Biochemist: Which surface of the target, a bacterial clan AA aspartic protease, does this minibinder cover?

The target sequence is: MGFTYATIQLLNTGDIEVARRGYIPKGEIRRMEVTALVDSGAIDLCINETIKQQLGLTVLETHSVKLADGTERLLEIAGPVDVRFLNRSTTVRAIVLPGDNEVLLGAIPLEGMDVIIDPLDQQLKLPPDRPYLARSVVK

The starting binder, 63 residues long, is: NMSKKEERERRRQKQIFLLEIIINLAESQLRKLKRQGASKKAIQRTLNIIRMKKFELEQAKAQ

This is the structural model for those sequences.
């Protein structure tokens, strides 16, 4: 079975707005380059605690998850986060997974960036017919 | 210092944990789509994701 990984940038959306208004230099926008597992079944962007802390993301809400053993676990939802791949970007919220879990790039950010997985080489790519302009498609 | 058997079991448990989280989040999204009156196609896509991840979860548990 093949896995698709992509190098993406994650940026603190609040810092982008503050920099746009001139309150901080653009070089102070908190950002990270990460390798993400592309998994449309994850639905959301998922990050870990280290990434949340390094990007300085705000906890926006919590989500309760009931595990198979009956215990309840609270997951933070943090953001907003800008996700960039090549010339594409989108703004999303991130699920913060505990521990050292790898970044998951789910369907919401994939659709927001208008990118595809090439089945021949298992790589994230721009659609060949629109490499310069992103388009949101309601299906 | 963990044995290979212990490493496989730890990885298996992490996979199960992650799959349970993904399924729970997908079910929450499904409820949101239904409340918002989303199209049958959008609802069916989310149902298919849940079904596929539940199958993966059962495979991980059977290892």
């Amino acid at each position: 079975m093949g896995f698709t990984y992509a190098t993406i940038q994650l940026l603190n959306t609040g810092d982008i707005e503050v920099a746009r208004r001139g309150y901080i230099p653009k070089g102070e926008i908190r950002r990270m380059e990460v390798t993400a597992l592309v998994d449309s079944g994850a639905i959301d962007l998922c990050i870990n605690e280290t990434i949340k802390q390094q990007l300085g993301l705000t906890v926006l809400e919590t989500h309760s998850v009931k595990l198979a053993d009956g215990t309840e676990r609270l997951l933070e939802i943090a953001g907003p986060v800008d996700v960039r791949f090549l010339n594409r970007s989108t703004t999303v919220r991130a699920i913060v997974l505990p521990g050292d879990n790898e970044v998951l790039l789910g369907a919401i950010p994939l659709e927001g960036m208008d990118v595809i997985i090439d089945p021949l080489d298992q790589q994230l790519k721009l659609p060949p017919d629109r490499p310069y302009l992103a388009r949101s498609v309601v299906k | 210092n963990m044995s290979k058997k212990e490493e496989r079991e730890r990885r298996r448990q992490k996979q199960i944990f992650l799959l349970e989280i993904i399924i729970n989040l997908a079910e929450s999204q499904l409820r949101k789509l239904k409340r918002q009156g989303a199209s049958k196609k959008a609802i069916q896509r989310t149902l298919n994701i849940i079904r596929m991840k539940k199958f993966e979860l059962e495979q991980a548990k059977a290892q």

Structural biologist: Its two helices lie across a patch of strands, loops and short helical segments, with both nonpolar and charged side chains. All structures and effects on binding here come from a computer model, not from measurement.

Biochemist: What happens with leucine in place of Lys14 and tyrosine in place of Ile49 in the binder?

Structural biologist: Lys14, on the first helix, grazes the target's Asp100 and Asn101; Ile49, on the second, rests on target Gly41. The variant ranks lower than the start. The model cannot place it reliably, so contacts offer no explanation.

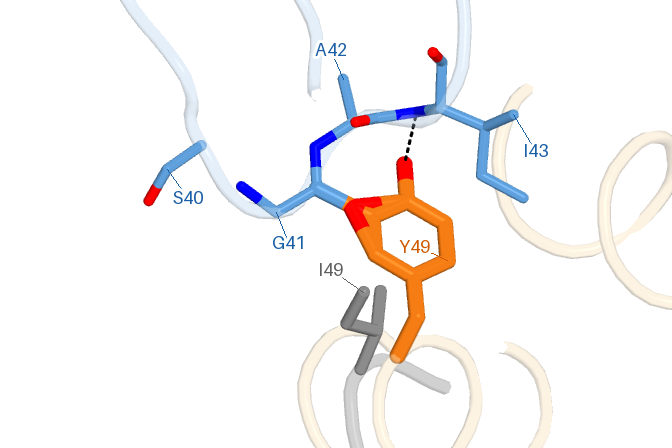
Tyrosine (orange) in place of Ile49 (gray), with target residues Ser40, Gly41, Ala42 and Ile43 in blue. Each close-up shows one of several predicted models, with close polar atoms joined by dashes; a bond that most other predictions lack is treated as absent in the text.

Biochemist: And leucine in place of Ile49, alone?

Structural biologist: That reshapes the side chain over target Gly41, and it scores below the start, with no dependable pose. The two residues are equal in size, so branching may matter here.

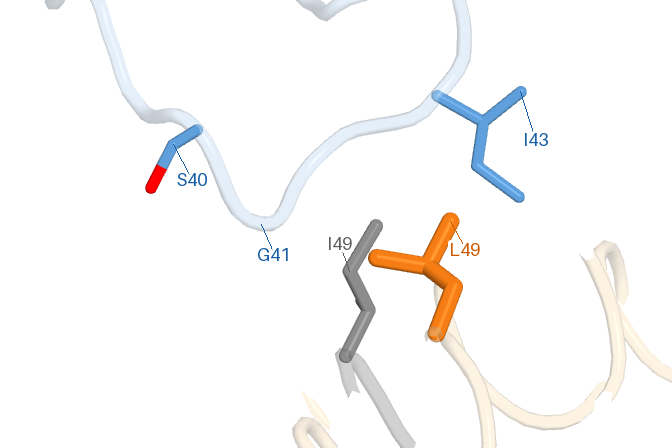
Leucine in place of Ile49, near target Ser40, Gly41 and Ile43.

Biochemist: What about phenylalanine in place of Asn24, with methionine in place of Lys53?

Structural biologist: Asn24, on the first helix, touches target Val65. Lys53, on the second, meets target Gly41 and forms a salt bridge with Asp39. Predicted affinity decreases, and the placement is uncertain. Losing the charge pair is a plausible cause, though neither mutation is isolated.

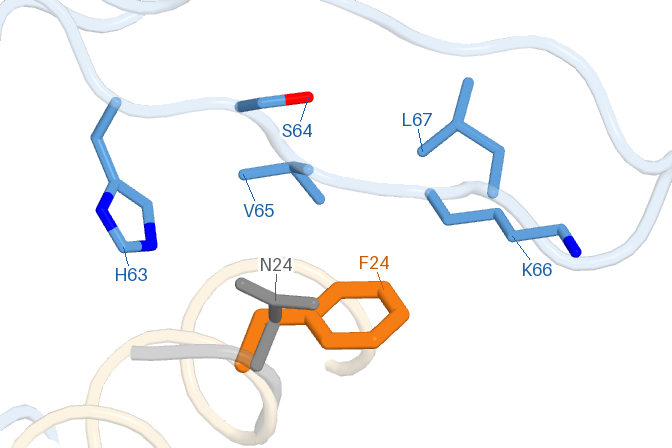
Phenylalanine in place of Asn24, overlaid on the earlier pose beside target His63 through Leu67.

Biochemist: Tyrosine in place of Lys14, and glutamate in place of Ile21?

Structural biologist: Lys14 only skims target Asp100 and Asn101, while Ile21, further along the first helix, lies against target Leu75. This comes out behind the start, without a settled pose. A carboxylate probably suits that nonpolar spot poorly, since burying it means stripping away water.

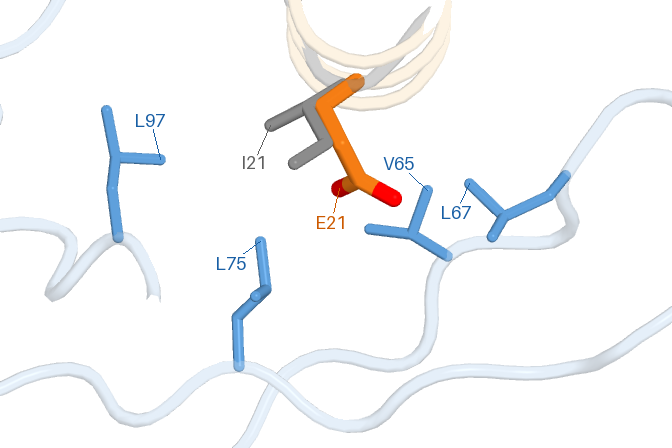
Glutamate in place of Ile21, overlaid on the earlier pose near target Val65, Leu67, Leu75 and Leu97.

Biochemist: Leucine in place of Phe17, and arginine in place of Ile49?

Structural biologist: Phe17, on the first helix, contacts the target's Leu67, Arg73 and Pro98, and Ile49 sits on its Gly41. The variant ranks higher and becomes the running best. Leu17 keeps only Leu67, while Arg49 touches target Gly41 and Ala107 and forms a salt bridge with Glu111. That bridge could explain the gain, but both mutations arrive together, and both carry forward.

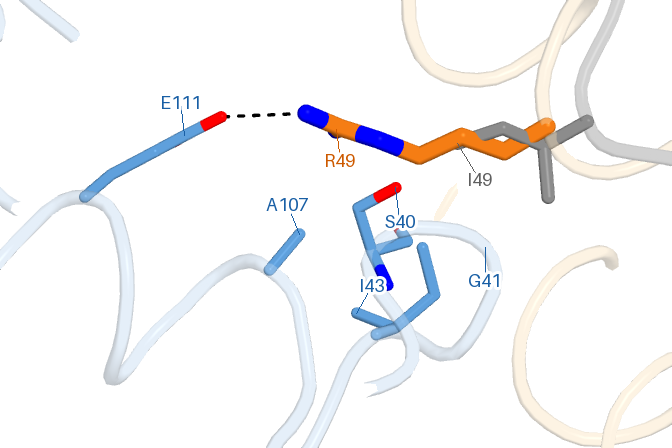
Arginine in place of Ile49, with target Gly41, Ala107 and Glu111.

Biochemist: How does histidine in place of Arg49 fare?

Structural biologist: It replaces the side chain spanning target Gly41, Ala107 and Glu111, and the model finds the variant less likely to bind. No clear pose emerges. Histidine, shorter and mostly neutral, presumably cannot maintain the salt bridge.

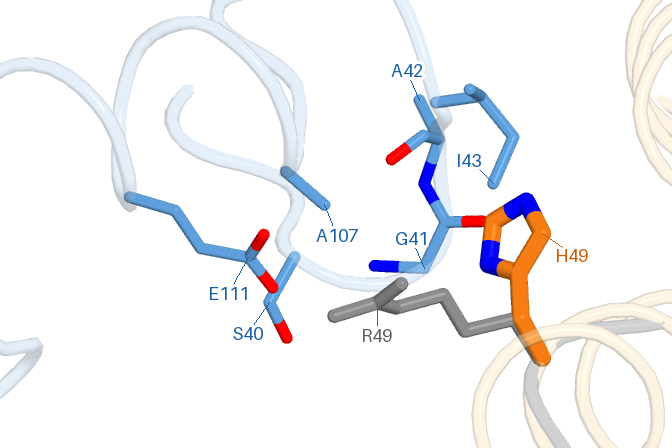
Histidine in place of Arg49, overlaid on the earlier pose near target Gly41, Ala107 and Glu111.

Biochemist: Suppose we have lysine in place of Arg49 and arginine in place of Lys53.

Structural biologist: Arg49 pairs with target Glu111, and Lys53 with target Asp39. The swap scores far below the running best and cannot be placed with confidence. Both charges are preserved, which suggests that reach and hydrogen-bonding geometry also count.

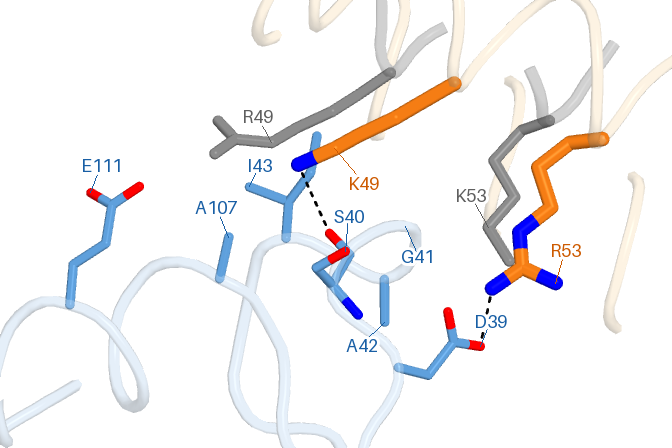
Lysine in place of Arg49 and arginine in place of Lys53, with target Asp39, Gly41 and Glu111.

Biochemist: Arginine in place of Ile22, and valine in place of Arg49?

Structural biologist: Ile22, on the first helix, just brushes the target's Gly41, Ala42 and Leu104, while Arg49 bridges to its Glu111. This ranks lower, with an unresolved pose. Removing the bridge or putting a charge beside nonpolar residues could each be responsible.

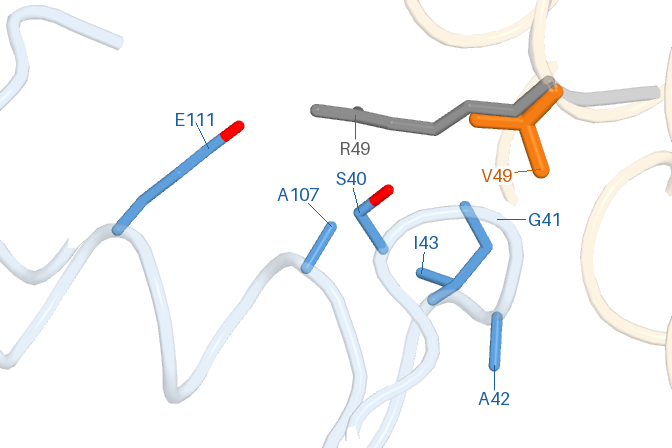
Valine in place of Arg49, overlaid on the earlier pose near target Gly41, Ala107 and Glu111.

Biochemist: What of alanine in place of Ile21, with tyrosine in place of Arg45?

Structural biologist: Ile21 now leans on target Pro98. Arg45, on the second helix, makes glancing contact with target Glu111, Val138 and Lys139. Predicted affinity decreases sharply. There is no trustworthy pose, but alanine may leave a gap, and tyrosine removes a positive charge near Glu111.

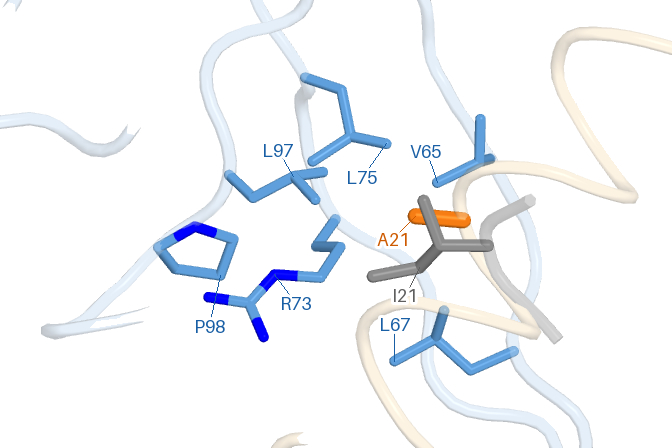
Alanine in place of Ile21, with target Leu67, Leu75, Leu97 and Pro98.

Biochemist: And leucine in place of Ile22?

Structural biologist: Ile22 scarcely reaches target Gly41, Ala42 and Leu104. This variant comes out far ahead in the prediction and is the new running best. Leu22 nestles against Ala42 and Leu104. Moving the branch one carbon away from the backbone probably improves the fit, and leucine also suits helices better.

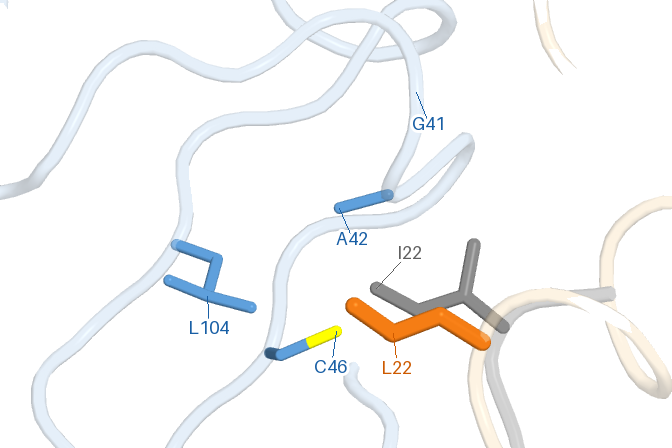
Leucine in place of Ile22, with target Gly41, Ala42, Cys46 and Leu104.

Biochemist: Tryptophan in place of Asn24, and leucine in place of Arg49?

Structural biologist: Asn24 now touches target Val65 and hydrogen-bonds to the backbone of Lys66. Arg49 lies along target Ser40 and Gly41 and pairs with Glu111. The variant ranks much lower. Trp24 meets target His63 and Val65, and Leu49 keeps Gly41, but both polar links vanish, a likely cost. Binder Leu25 and Ala26 also lose target His63 and Ile43, respectively.

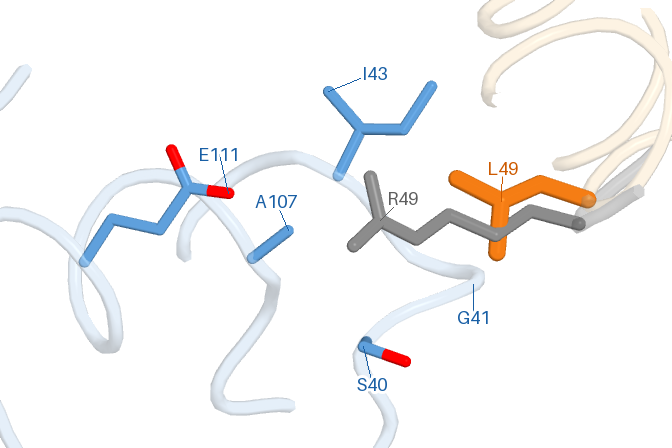
Leucine in place of Arg49, with target Ser40, Gly41 and Glu111.

Biochemist: How about glutamine in place of Leu18, with lysine in place of Arg49?

Structural biologist: Leu18, on the first helix, rests on target Leu97; Arg49 engages target Ser40, Gly41 and Glu111. By the model, binding is much less likely. Gln18 still touches Leu97, but Lys49 keeps only Gly41, and binder Ala26 leaves target Ile43. Lysine seems too short for the bridge, and polar glutamine may add a penalty.

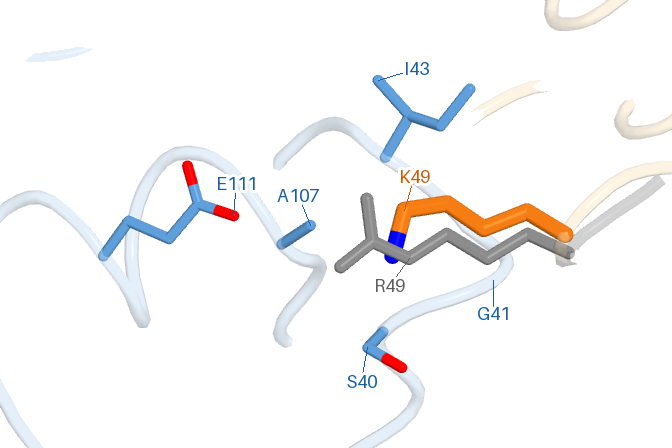
Lysine in place of Arg49, with target Gly41, Ile43 and Glu111.

Biochemist: Tyrosine in place of Asn24, and valine in place of Arg49?

Structural biologist: The old residues hold the target's Lys66 backbone and Glu111, respectively. This scores far below the running best. Tyr24 touches target Val65 and hydrogen-bonds to the Ser64 backbone, while Val49 reaches only target Gly41. Binder Leu17 gains target Arg73, but Leu25 and Ala26 part from target His63 and Ile43. The new contacts apparently cannot offset the losses.

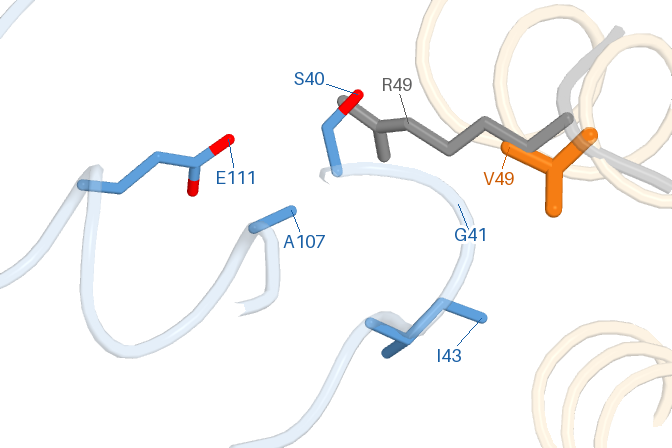
Valine in place of Arg49, with target Ser40, Gly41 and Glu111.

Biochemist: What does asparagine in place of Arg49 do by itself?

Structural biologist: It replaces the partner of target Ser40, Gly41 and Glu111, and predicted affinity decreases steeply. Asn49 retains just Gly41, and binder Ala26 loses target Ile43. As a lone mutation, it shows the arginine matters in the model, probably through its length and charge together.

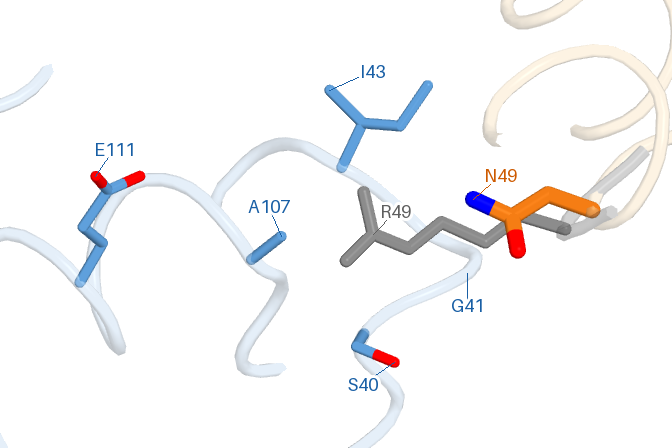
Asparagine in place of Arg49, with target Gly41, Ile43 and Glu111.

Biochemist: Valine in place of Glu20, and lysine in place of Arg49?

Structural biologist: Glu20, on the first helix, lightly touches target Leu67 and Ala68; Arg49 pairs with target Glu111. The variant falls far behind in the prediction. Val20 contacts Leu67, and Lys49 lies along target Ser40, Gly41 and Ile43, while binder Ala26 loses Ile43. Lysine again makes no salt bridge, which may be the main cost.

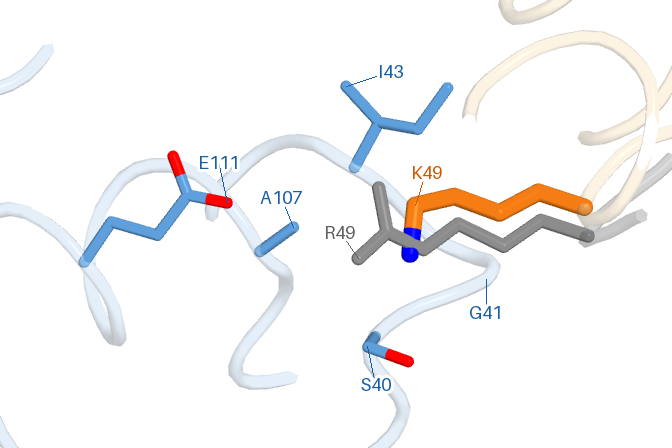
Lysine in place of Arg49, with target Ser40, Gly41, Ile43 and Glu111.

Biochemist: And tryptophan in place of Asn24, with leucine in place of Ser28?

Structural biologist: Asn24 contacts target Val65 and the Lys66 backbone; Ser28, a turn away, grazes target His63. This ranks far lower. Trp24 lies against His63 and Val65, while Leu28 still hardly reaches His63. Binder Arg49 gains a hydrogen bond to the target's Ser40 backbone, but the Lys66 bond goes, and binder Leu25 loses His63. The bulky ring may be crowding Leu25 out, though its effect is not isolated.

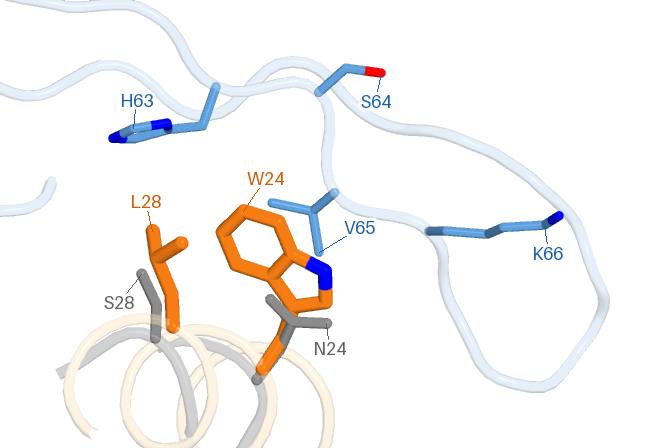
Tryptophan in place of Asn24 and leucine in place of Ser28, beside target His63 through Lys66.

Biochemist: Histidine in place of Arg49, and methionine in place of Lys53?

Structural biologist: Those positions pair with target Glu111 and Asp39, and both touch Gly41. The model rates this variant far less likely to bind and gives no firm placement. Both acids are presumably left without their partners.

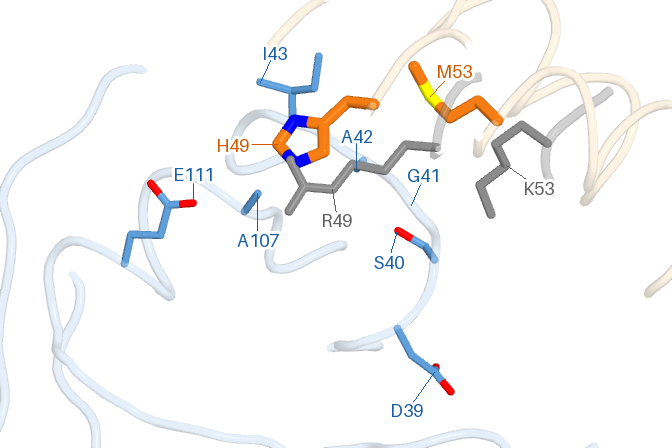
Histidine in place of Arg49 and methionine in place of Lys53, with target Asp39, Gly41 and Glu111.

Biochemist: Tyrosine in place of Gln29, and lysine in place of Leu47?

Structural biologist: Gln29, on the first helix, touches target Ile43; Leu47, on the second, has no consistent target contact. The variant scores above the running best, and both mutations stay. Tyr29 covers target Ile43 and Ile108, while Lys47 still has no steady partner. Binder Arg45 gains a salt bridge with target Glu111, and Arg49 regains target Ala107. The ring plausibly suits the isoleucines, but Lys47 may contribute indirectly.

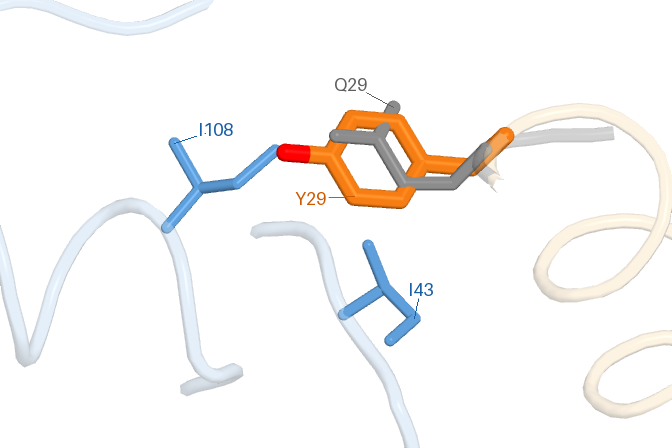
Tyrosine in place of Gln29, with target Ile43 and Ile108.

Biochemist: Which design ranks highest overall?

Structural biologist: That one, carrying Leu17, Leu22, Tyr29, Lys47 and Arg49. It ranks far above the start, and its interface is confidently predicted.

Its sequence is: NMSKKEERERRRQKQILLLEILINLAESYLRKLKRQGASKKAIQRTKNRIRMKKFELEQAKAQ

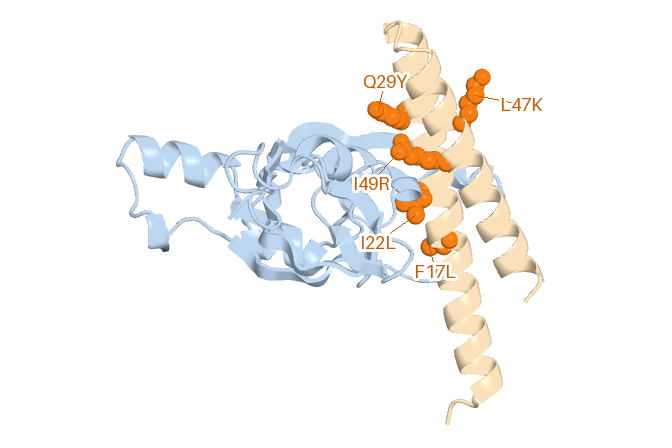
The whole final complex, with the target pale blue, the binder pale orange and side chains that differ from the start as orange spheres.

Biochemist: So what does this target want from a binder?

Structural biologist: The predictions favor a largely nonpolar face on the first helix. Binder Leu17, Leu18, Ile21 and Leu25 cover the target's Leu67, Leu97, Pro98 and the strands around Val65. Leucine at binder position 22 fits target Ala42 and Leu104, while small Ala26 and aromatic Tyr29 share target Ile43.

On the second helix, they favor long, positive side chains: Arg45 and Arg49 for target Glu111, and Lys53 for target Asp39. They argue against replacing Arg49, apparently even with lysine. Aromatic rings at position 24, a small or charged residue at 21 and methionine at 53 also look unfavorable, though that evidence comes only from paired mutations.